Engineer: The target is the phosphoserine phosphatase RsbU N-terminal domain-containing protein from Actinomycetes.

Target sequence: MSELDDLARSYRVGFLRYLARHEESALASGYELGRSAVVEGLSLLELARVHHEVLLEALQRTPAEDLAAVATGASEFLLEVLATYDMAQRGFRPG

Starting nanobody, numbered sequentially: QVQLVETGGGLVQAGGSLRLSCAASGRTVKIRIMAWFRQAPGTEREFVALINRGGSTDYADSVKGRFVISRDNDKNMAYLQMNSLKSEDTAIYYCGAHAMIPDDDGGPINPKVYWGQGTQVTVSS

This is the structural model for those sequences.
Amino acid sequence: MSELDDLARSYRVGFLRYLARHEESALASGYELGRSAVVEGLSLLELARVHHEVLLEALQRTPAEDLAAVATGASEFLLEVLATYDMAQRGFRPG
Amino acid sequence: QVQLVETGGGLVQAGGSLRLSCAASGRTVKIRIMAWFRQAPGTEREFVALINRGGSTDYADSVKGRFVISRDNDKNMAYLQMNSLKSEDTAIYYCGAHAMIPDDDGGPINPKVYWGQGTQVTVSS
Repeated sequence: MSELDDLARSYRVGFLRYLARHEESALASGYELGRSAVVEGLSLLELARVHHEVLLEALQRTPAEDLAAVATGASEFLLEVLATYDMAQRGFRPG
Repeated sequence: QVQLVETGGGLVQAGGSLRLSCAASGRTVKIRIMAWFRQAPGTEREFVALINRGGSTDYADSVKGRFVISRDNDKNMAYLQMNSLKSEDTAIYYCGAHAMIPDDDGGPINPKVYWGQGTQVTVSS
């Protein structure tokens, strides 16, 4: 398995678990996944592509009245994943 | 609106300890990440430590093993225990927070970053 395939699989699991249960343990796994991606030097663009694919799949299964809630949860998970990237950038320069 | 207030700064001798606190107040929000940065005169702001809502932490190499970050999610507080302080730890310490703020009109959530005013830590030899 490539590192990208492992990333995609882990992202999907954590993402879908968070949407279903809104548990902090799922967000913690998202944070650890983002840390691992940074340490391994995986592309931020590849992370964004994985997010898009999983989000699209989730939205395709979501009734119209739930779309806003799913989008909100997806954003919460993504921001947890991106936390290390954001903090690293702020450590060098604001903004 | 969220306001961050740091307390606990001061003057301490090298080898000593201080504990900084950061209190978040204002509208009810989910603060996802709380962090500490520091800035000494003539330098750029430097990352010190962060903690996410689930308790996972990261530290700058320069403070690892000496500083411990913690948080109390119910009180929206973060703490930085600083031990074995050195003169190079002298700086203004800023608390930062990432939060997700819903729009009042029912629009999308807004990721926001808030900063405190900073608290001075001075380590004398």

Analyst: All structures and binding outcomes here are predictions from modelled interfaces, not measurements.

Engineer: The first trial makes R32S, L50Y, I109L and V113I in the binder. What do the original residues touch?

Analyst: On the target, R32 forms salt bridges with E24 and E80, L50 meets Y31 and M87, I109 meets T72, and V113 meets R90. The variant scores below the start. It has no reliable pose, though losing arginine's charge pairing is a plausible cost.

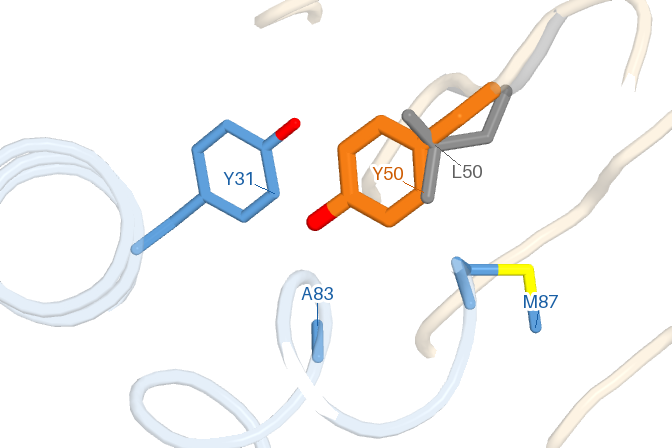
L50Y overlaid on the earlier pose near Y31 and M87, with the old side chain gray, the new orange and target residues blue. These views use one predicted model apiece and draw its polar contacts as dashes; the text counts only contacts that most of the models share.

Engineer: What about L50Y, N52S, G54N and D58P, all in CDR2?

Analyst: Alongside L50's contacts, N52 hydrogen-bonds to target E80, G54 grazes E24, and D58 bonds to Y31 and R35. This ranks worse. Its placement is uncertain, but proline cannot supply aspartate's salt bridge to R35.

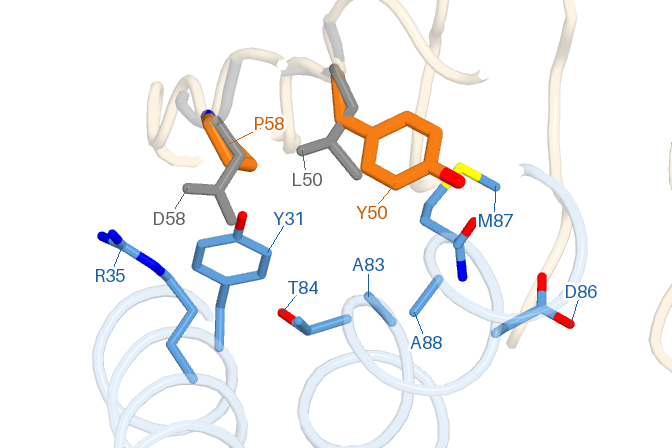
D58P and L50Y overlaid on the earlier pose, near target Y31, R35 and M87.

Engineer: And M100L alone, in CDR3?

Analyst: Methionine lies against target E76 and L79. The ranking is essentially unchanged, so the start remains the incumbent. Leucine keeps only L79, suggesting that this hydrophobic contact is the more useful one.

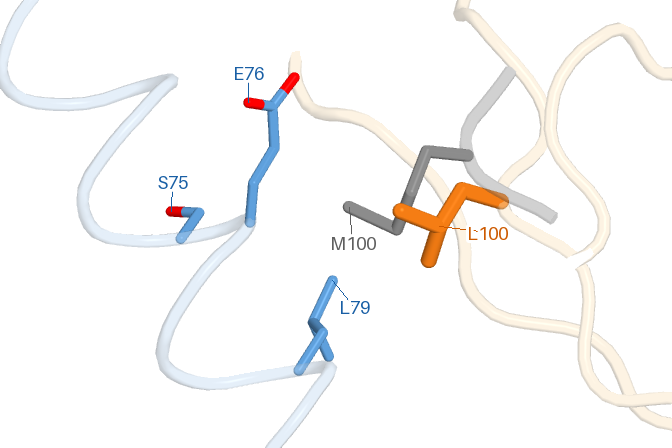
M100L beside target E76 and L79.

Engineer: How do A35L, N52Y and M100D fare?

Analyst: A35 brushes target M87, N52 bonds to E80, and M100 covers E76 and L79. The predicted effect is negative. No dependable pose emerges, but aspartate seems ill suited to an acidic and a hydrophobic neighbor.

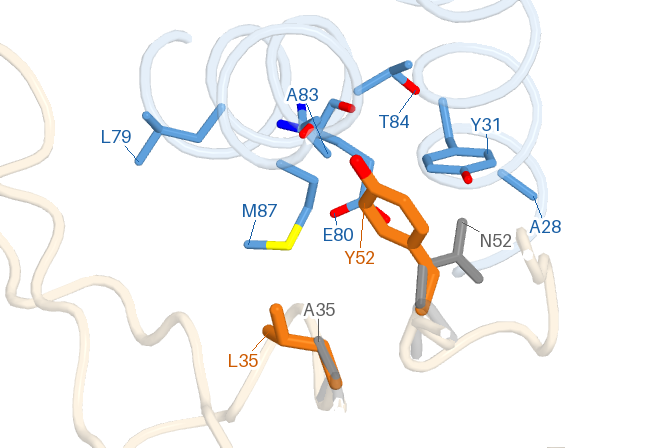
N52Y and A35L overlaid on the earlier pose, near target Y31, E80 and M87.

Engineer: Next come S56D, D58G and I109S.

Analyst: S56 skims target Y31 and E32, D58 engages Y31 and R35, and I109 rests on T72. The combination underperforms in silico. The geometry is unresolved; adding negative charge near E32 while removing it near R35 may be unfavorable.

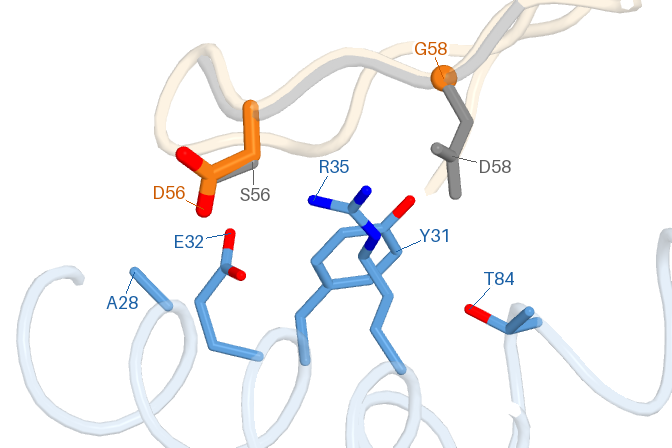
S56D and D58G overlaid on the earlier pose, near target Y31, E32 and R35.

Engineer: What does H98Y do?

Analyst: This CDR3 histidine hydrogen-bonds to target D86 and sits against D86 and M87. The mutation scores above the start, giving a new incumbent. Tyrosine preserves those contacts and reaches F92, so its larger ring probably fits this patch better. The pose shifts, bringing binder A35 onto F92 and breaking N52's bond to E80.

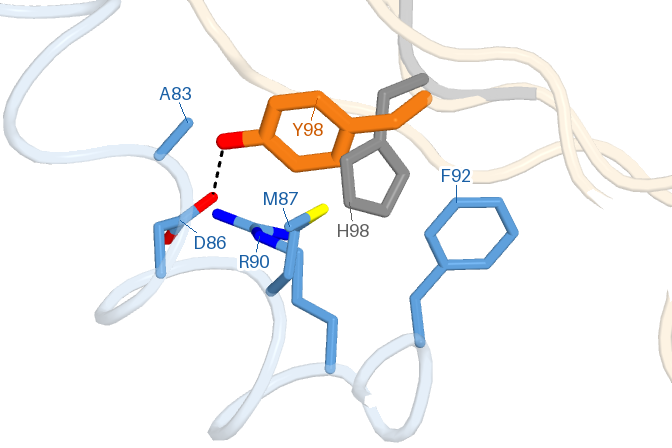
H98Y near target D86, M87 and F92, with the old binder overlaid on the new pose.

Engineer: On that background, what about N52S, M100L and P108L?

Analyst: N52 now touches target A28, M100 touches L79, and P108 has no stable partner. The set ranks better and is carried forward. S52 and neighboring S56 settle against target Y31, L100 keeps L79, and L108 stays free. A closer fit around Y31 may help, though no mutation is isolated here.

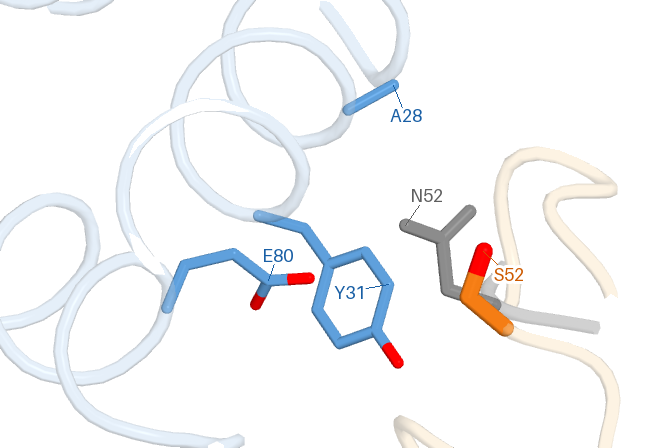
N52S near target A28, Y31 and E80.

Engineer: Then A35Y, S52G and Y98Q?

Analyst: A35 contacts target F92, S52 contacts Y31, and Y98 spans A83, D86, M87 and F92, hydrogen-bonding to D86. The variant scores far below the incumbent. Without a trustworthy pose, lost aromatic packing at 98 and crowding at 35 are only guesses.

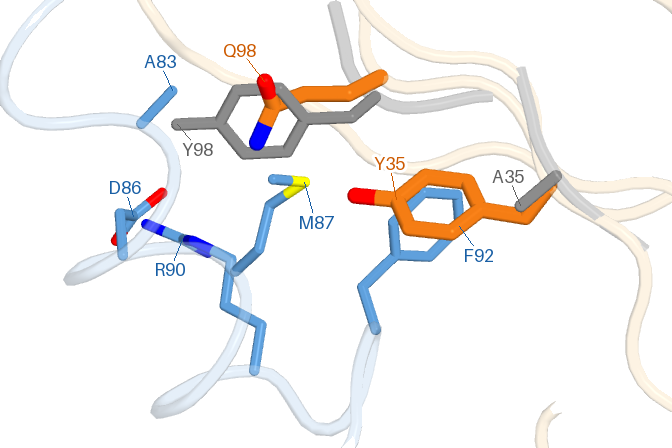
Y98Q and A35Y overlaid on the earlier pose, near target D86, M87 and F92.

Engineer: How about L50G, R53E and Y98W?

Analyst: L50 only grazes target Y31 at this stage, R53 pairs with E24, and Y98 covers its patch around D86. The predicted effect is negative. In a shifted pose, tryptophan retains the D86 bond and trades F92 for L79. E53 remains against E24, so replacing attraction with like charges may contribute.

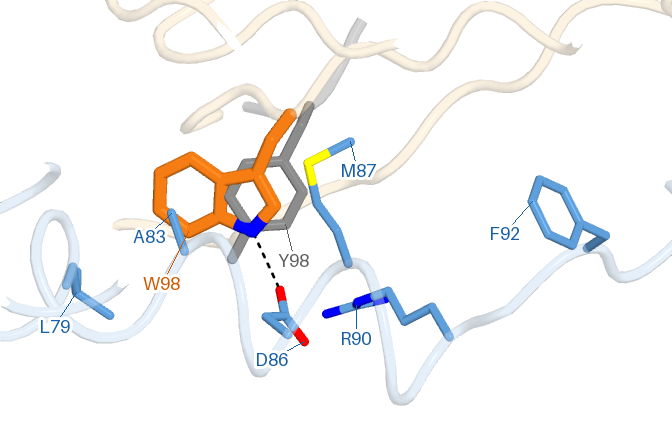
Y98W among target L79, D86, M87 and F92.

Engineer: What happens with I109V, N110Y and V113T in CDR3?

Analyst: I109 leans on target L79, N110 has no lasting contact, and V113 meets R90 and F92. These outperform the incumbent in silico and are kept. V109 touches E76 and L79, Y110 remains unengaged, and T113 hydrogen-bonds to D86 while retaining R90. As the pose shifts, Y98 bonds to the backbone of target L79, and binder G107's backbone bonds to T72. These added hydrogen bonds could explain the gain.

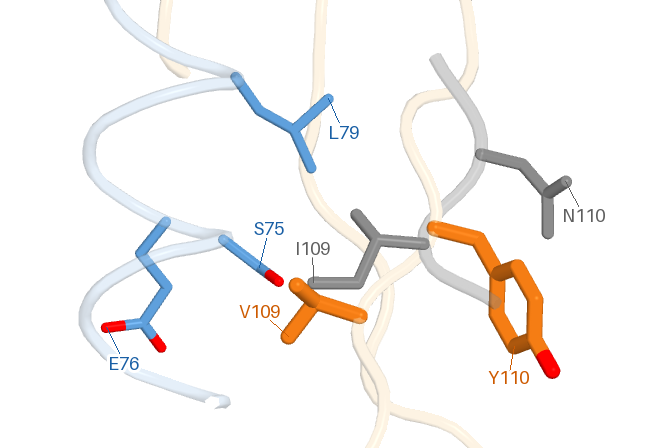
I109V and N110Y, with target S75, E76 and L79.

Engineer: And L50D, Y98V and L100R?

Analyst: L50 now nestles against target M87 and F92. Y98 has its backbone bond and touches A83 and D86, while L100 meets L79. The result ranks far worse. The binder moves, with D50 pairing with R35 and R100 with E80. Those salt bridges apparently cannot repay the lost packing and tyrosine's hydrogen bond.

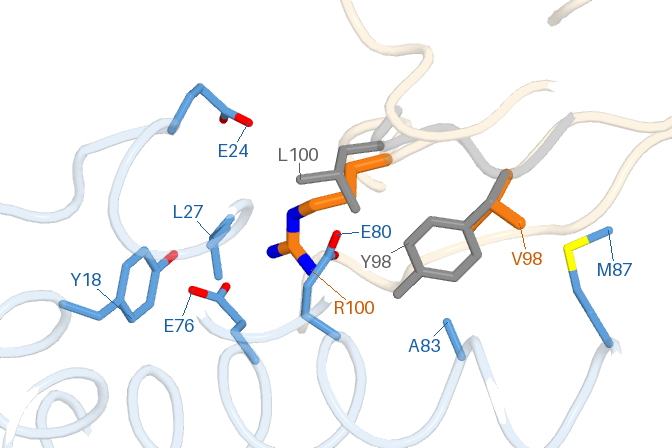
Y98V and L100R near target E80, A83 and M87, with the old binder overlaid on the new pose.

Engineer: What of G54A, D103G, G107A and K112G?

Analyst: Only G107 has a steady contact, its backbone bond to target T72. This scores above the incumbent and replaces it. A107 keeps that bond, A54 brushes A28, and both new glycines stay unengaged. Framework W115 gains target R90, while S56 loses Y31. The contacts leave the improvement largely unexplained.

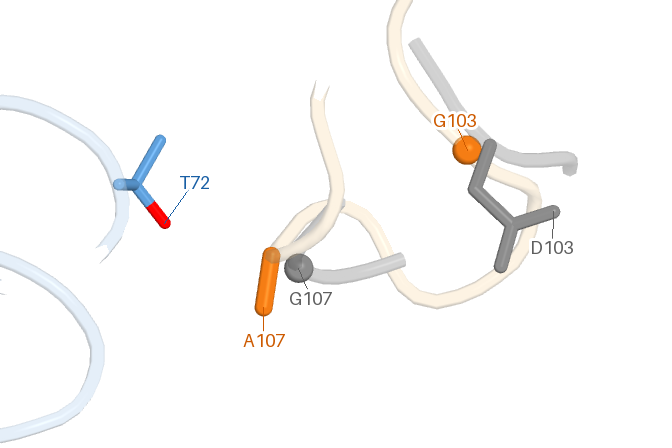
G107A and D103G, with target T72.

Engineer: Next are R32L, A35F, L50M and V109I.

Analyst: R32 bridges target E24 and E80, A35 skims M87, L50 meets M87 and F92, and V109 meets E76 and L79. The design underperforms in silico. In an altered pose, L32 takes E76 and L79, F35 meets M87, M50 spreads from Y31 to F92, and I109 moves to T72. Losing R32's salt bridges and the bonds to the L79 backbone and T72 may outweigh that packing.

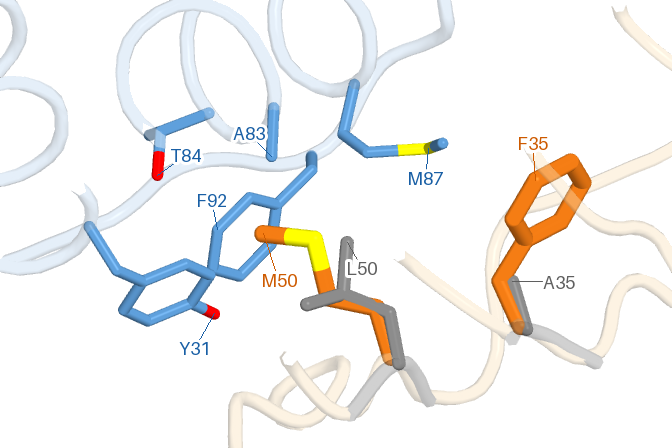
L50M and A35F near target Y31, M87 and F92, with the old binder overlaid on the new pose.

Engineer: How do I33P, L50I and D58G compare?

Analyst: I33, in CDR1, contacts target Y31, A83 and M87. L50 contacts M87 and F92, and D58 pairs with R35 and touches F92. The predicted effect is strongly negative. The pose changes: P33 meets E80 and A83, I50 meets Y31 and M87, and G58 hardly reaches Y31. The missing R35 bridge and Y98's lost backbone bond are likely costs.

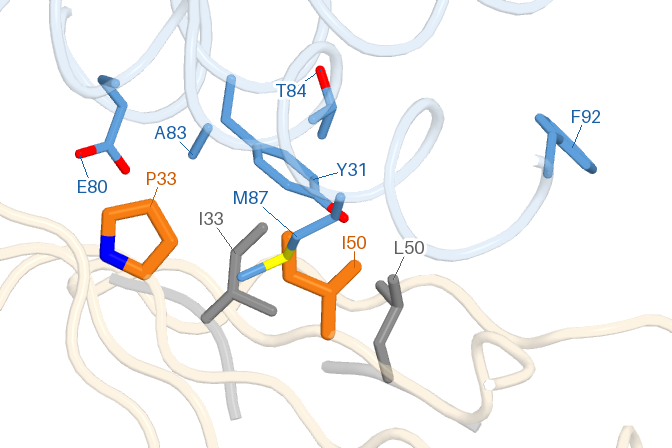
I33P and L50I among target Y31, E80, A83 and M87.

Engineer: And L50D, D58S and Y98E?

Analyst: L50 and D58 share target F92, with M87 and R35 as their respective other partners, while Y98 links L79, A83 and D86. This scores far below the incumbent. No convincing pose results, but acids on hydrophobic surface, one also near D86, would probably be costly.

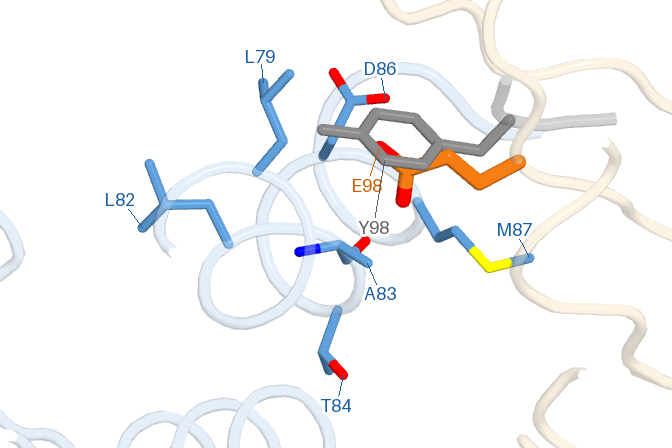
Y98E near target L79, A83 and D86.

Engineer: What about R32K, S52G, Y98F and G106R?

Analyst: R32 bridges target E24 and E80, S52 meets Y31, Y98 bonds to L79's backbone, and G106 grazes T72. The variant ranks much worse. With the binder repositioned, K32 keeps only E80, G52 scarcely touches Y31, and R106 finds no stable partner. F98 contacts L79 and A83 but cannot hydrogen-bond through its side chain. Several losses probably add up.

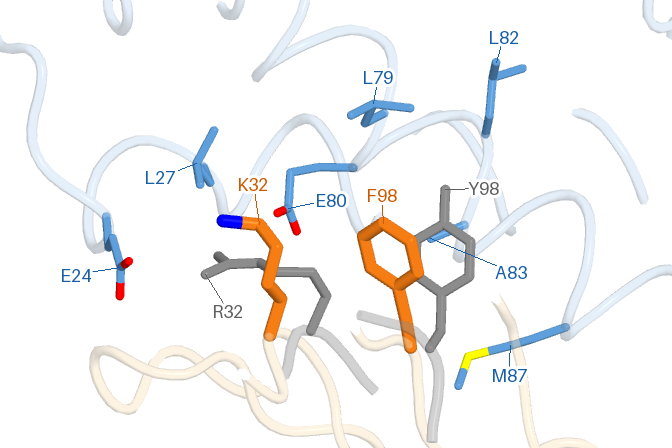
Y98F and R32K near target E24, L79, E80 and A83.

Engineer: And S56E, D58G, Y98F and A107Y?

Analyst: S56 hydrogen-bonds to target E32, D58 pairs with R35, Y98 bonds to L79's backbone, and A107's backbone bonds to T72. These underperform heavily in silico. Y107 retains its bond and adds A68, but G58 and F98 forfeit their polar links. E56 also brings like charge close to E32, likely compounding the damage.

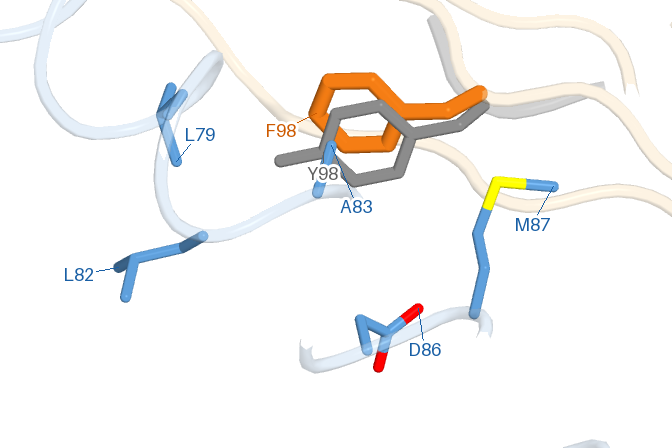
Y98F near target L79, A83 and D86.

Engineer: Which design is best overall?

Analyst: The incumbent carrying N52S, G54A, H98Y, M100L, D103G, G107A, P108L, I109V, N110Y, K112G and V113T. It ranks far better than the start, with a confidently predicted interface.

Its sequence is: QVQLVETGGGLVQAGGSLRLSCAASGRTVKIRIMAWFRQAPGTEREFVALISRAGSTDYADSVKGRFVISRDNDKNMAYLQMNSLKSEDTAIYYCGAYALIPGDDGALVYPGTYWGQGTQVTVSS

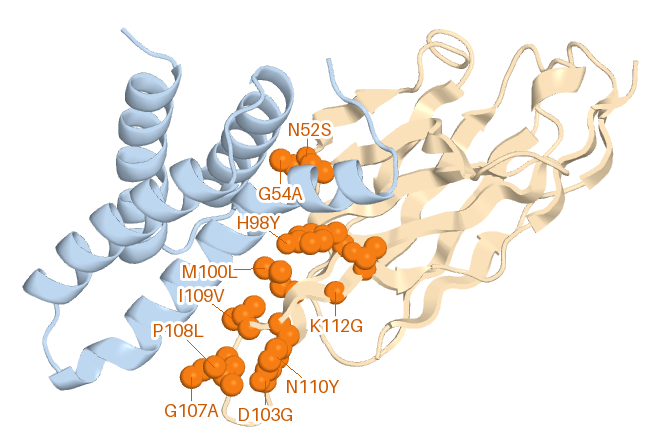
The final complex, with the target pale blue, the binder pale orange and side chains differing from the start as orange spheres.

Engineer: What does this target want from a binder?

Analyst: The predictions favor hydrophobic packing on its helices and F92 loop, bordered by matched charges. Binder I33 and L50 cover target M87, with I33 also reaching Y31 and A83, and F47 and L50 meeting F92. L100, V109 and P111 gather around target L79, while F37 and W115 meet R90.

Tyrosine at 98 has the clearest support, improving the prediction alone and offering both a ring and a hydroxyl. Binder K30, R32 and R53 supply positive charge for target E24, with R32 also reaching E80, and D58 complements R35. Small hydroxyl side chains suit the remaining sites: S52 against target Y31, S56 bonded to E32, and T113 bonded to D86.

The predictions disfavor acids facing target E24 or E32, charges replacing binder L50 or L100, and giving up R32, D58 or Y98. Those warnings come from combined mutations, so each individual cost remains uncertain.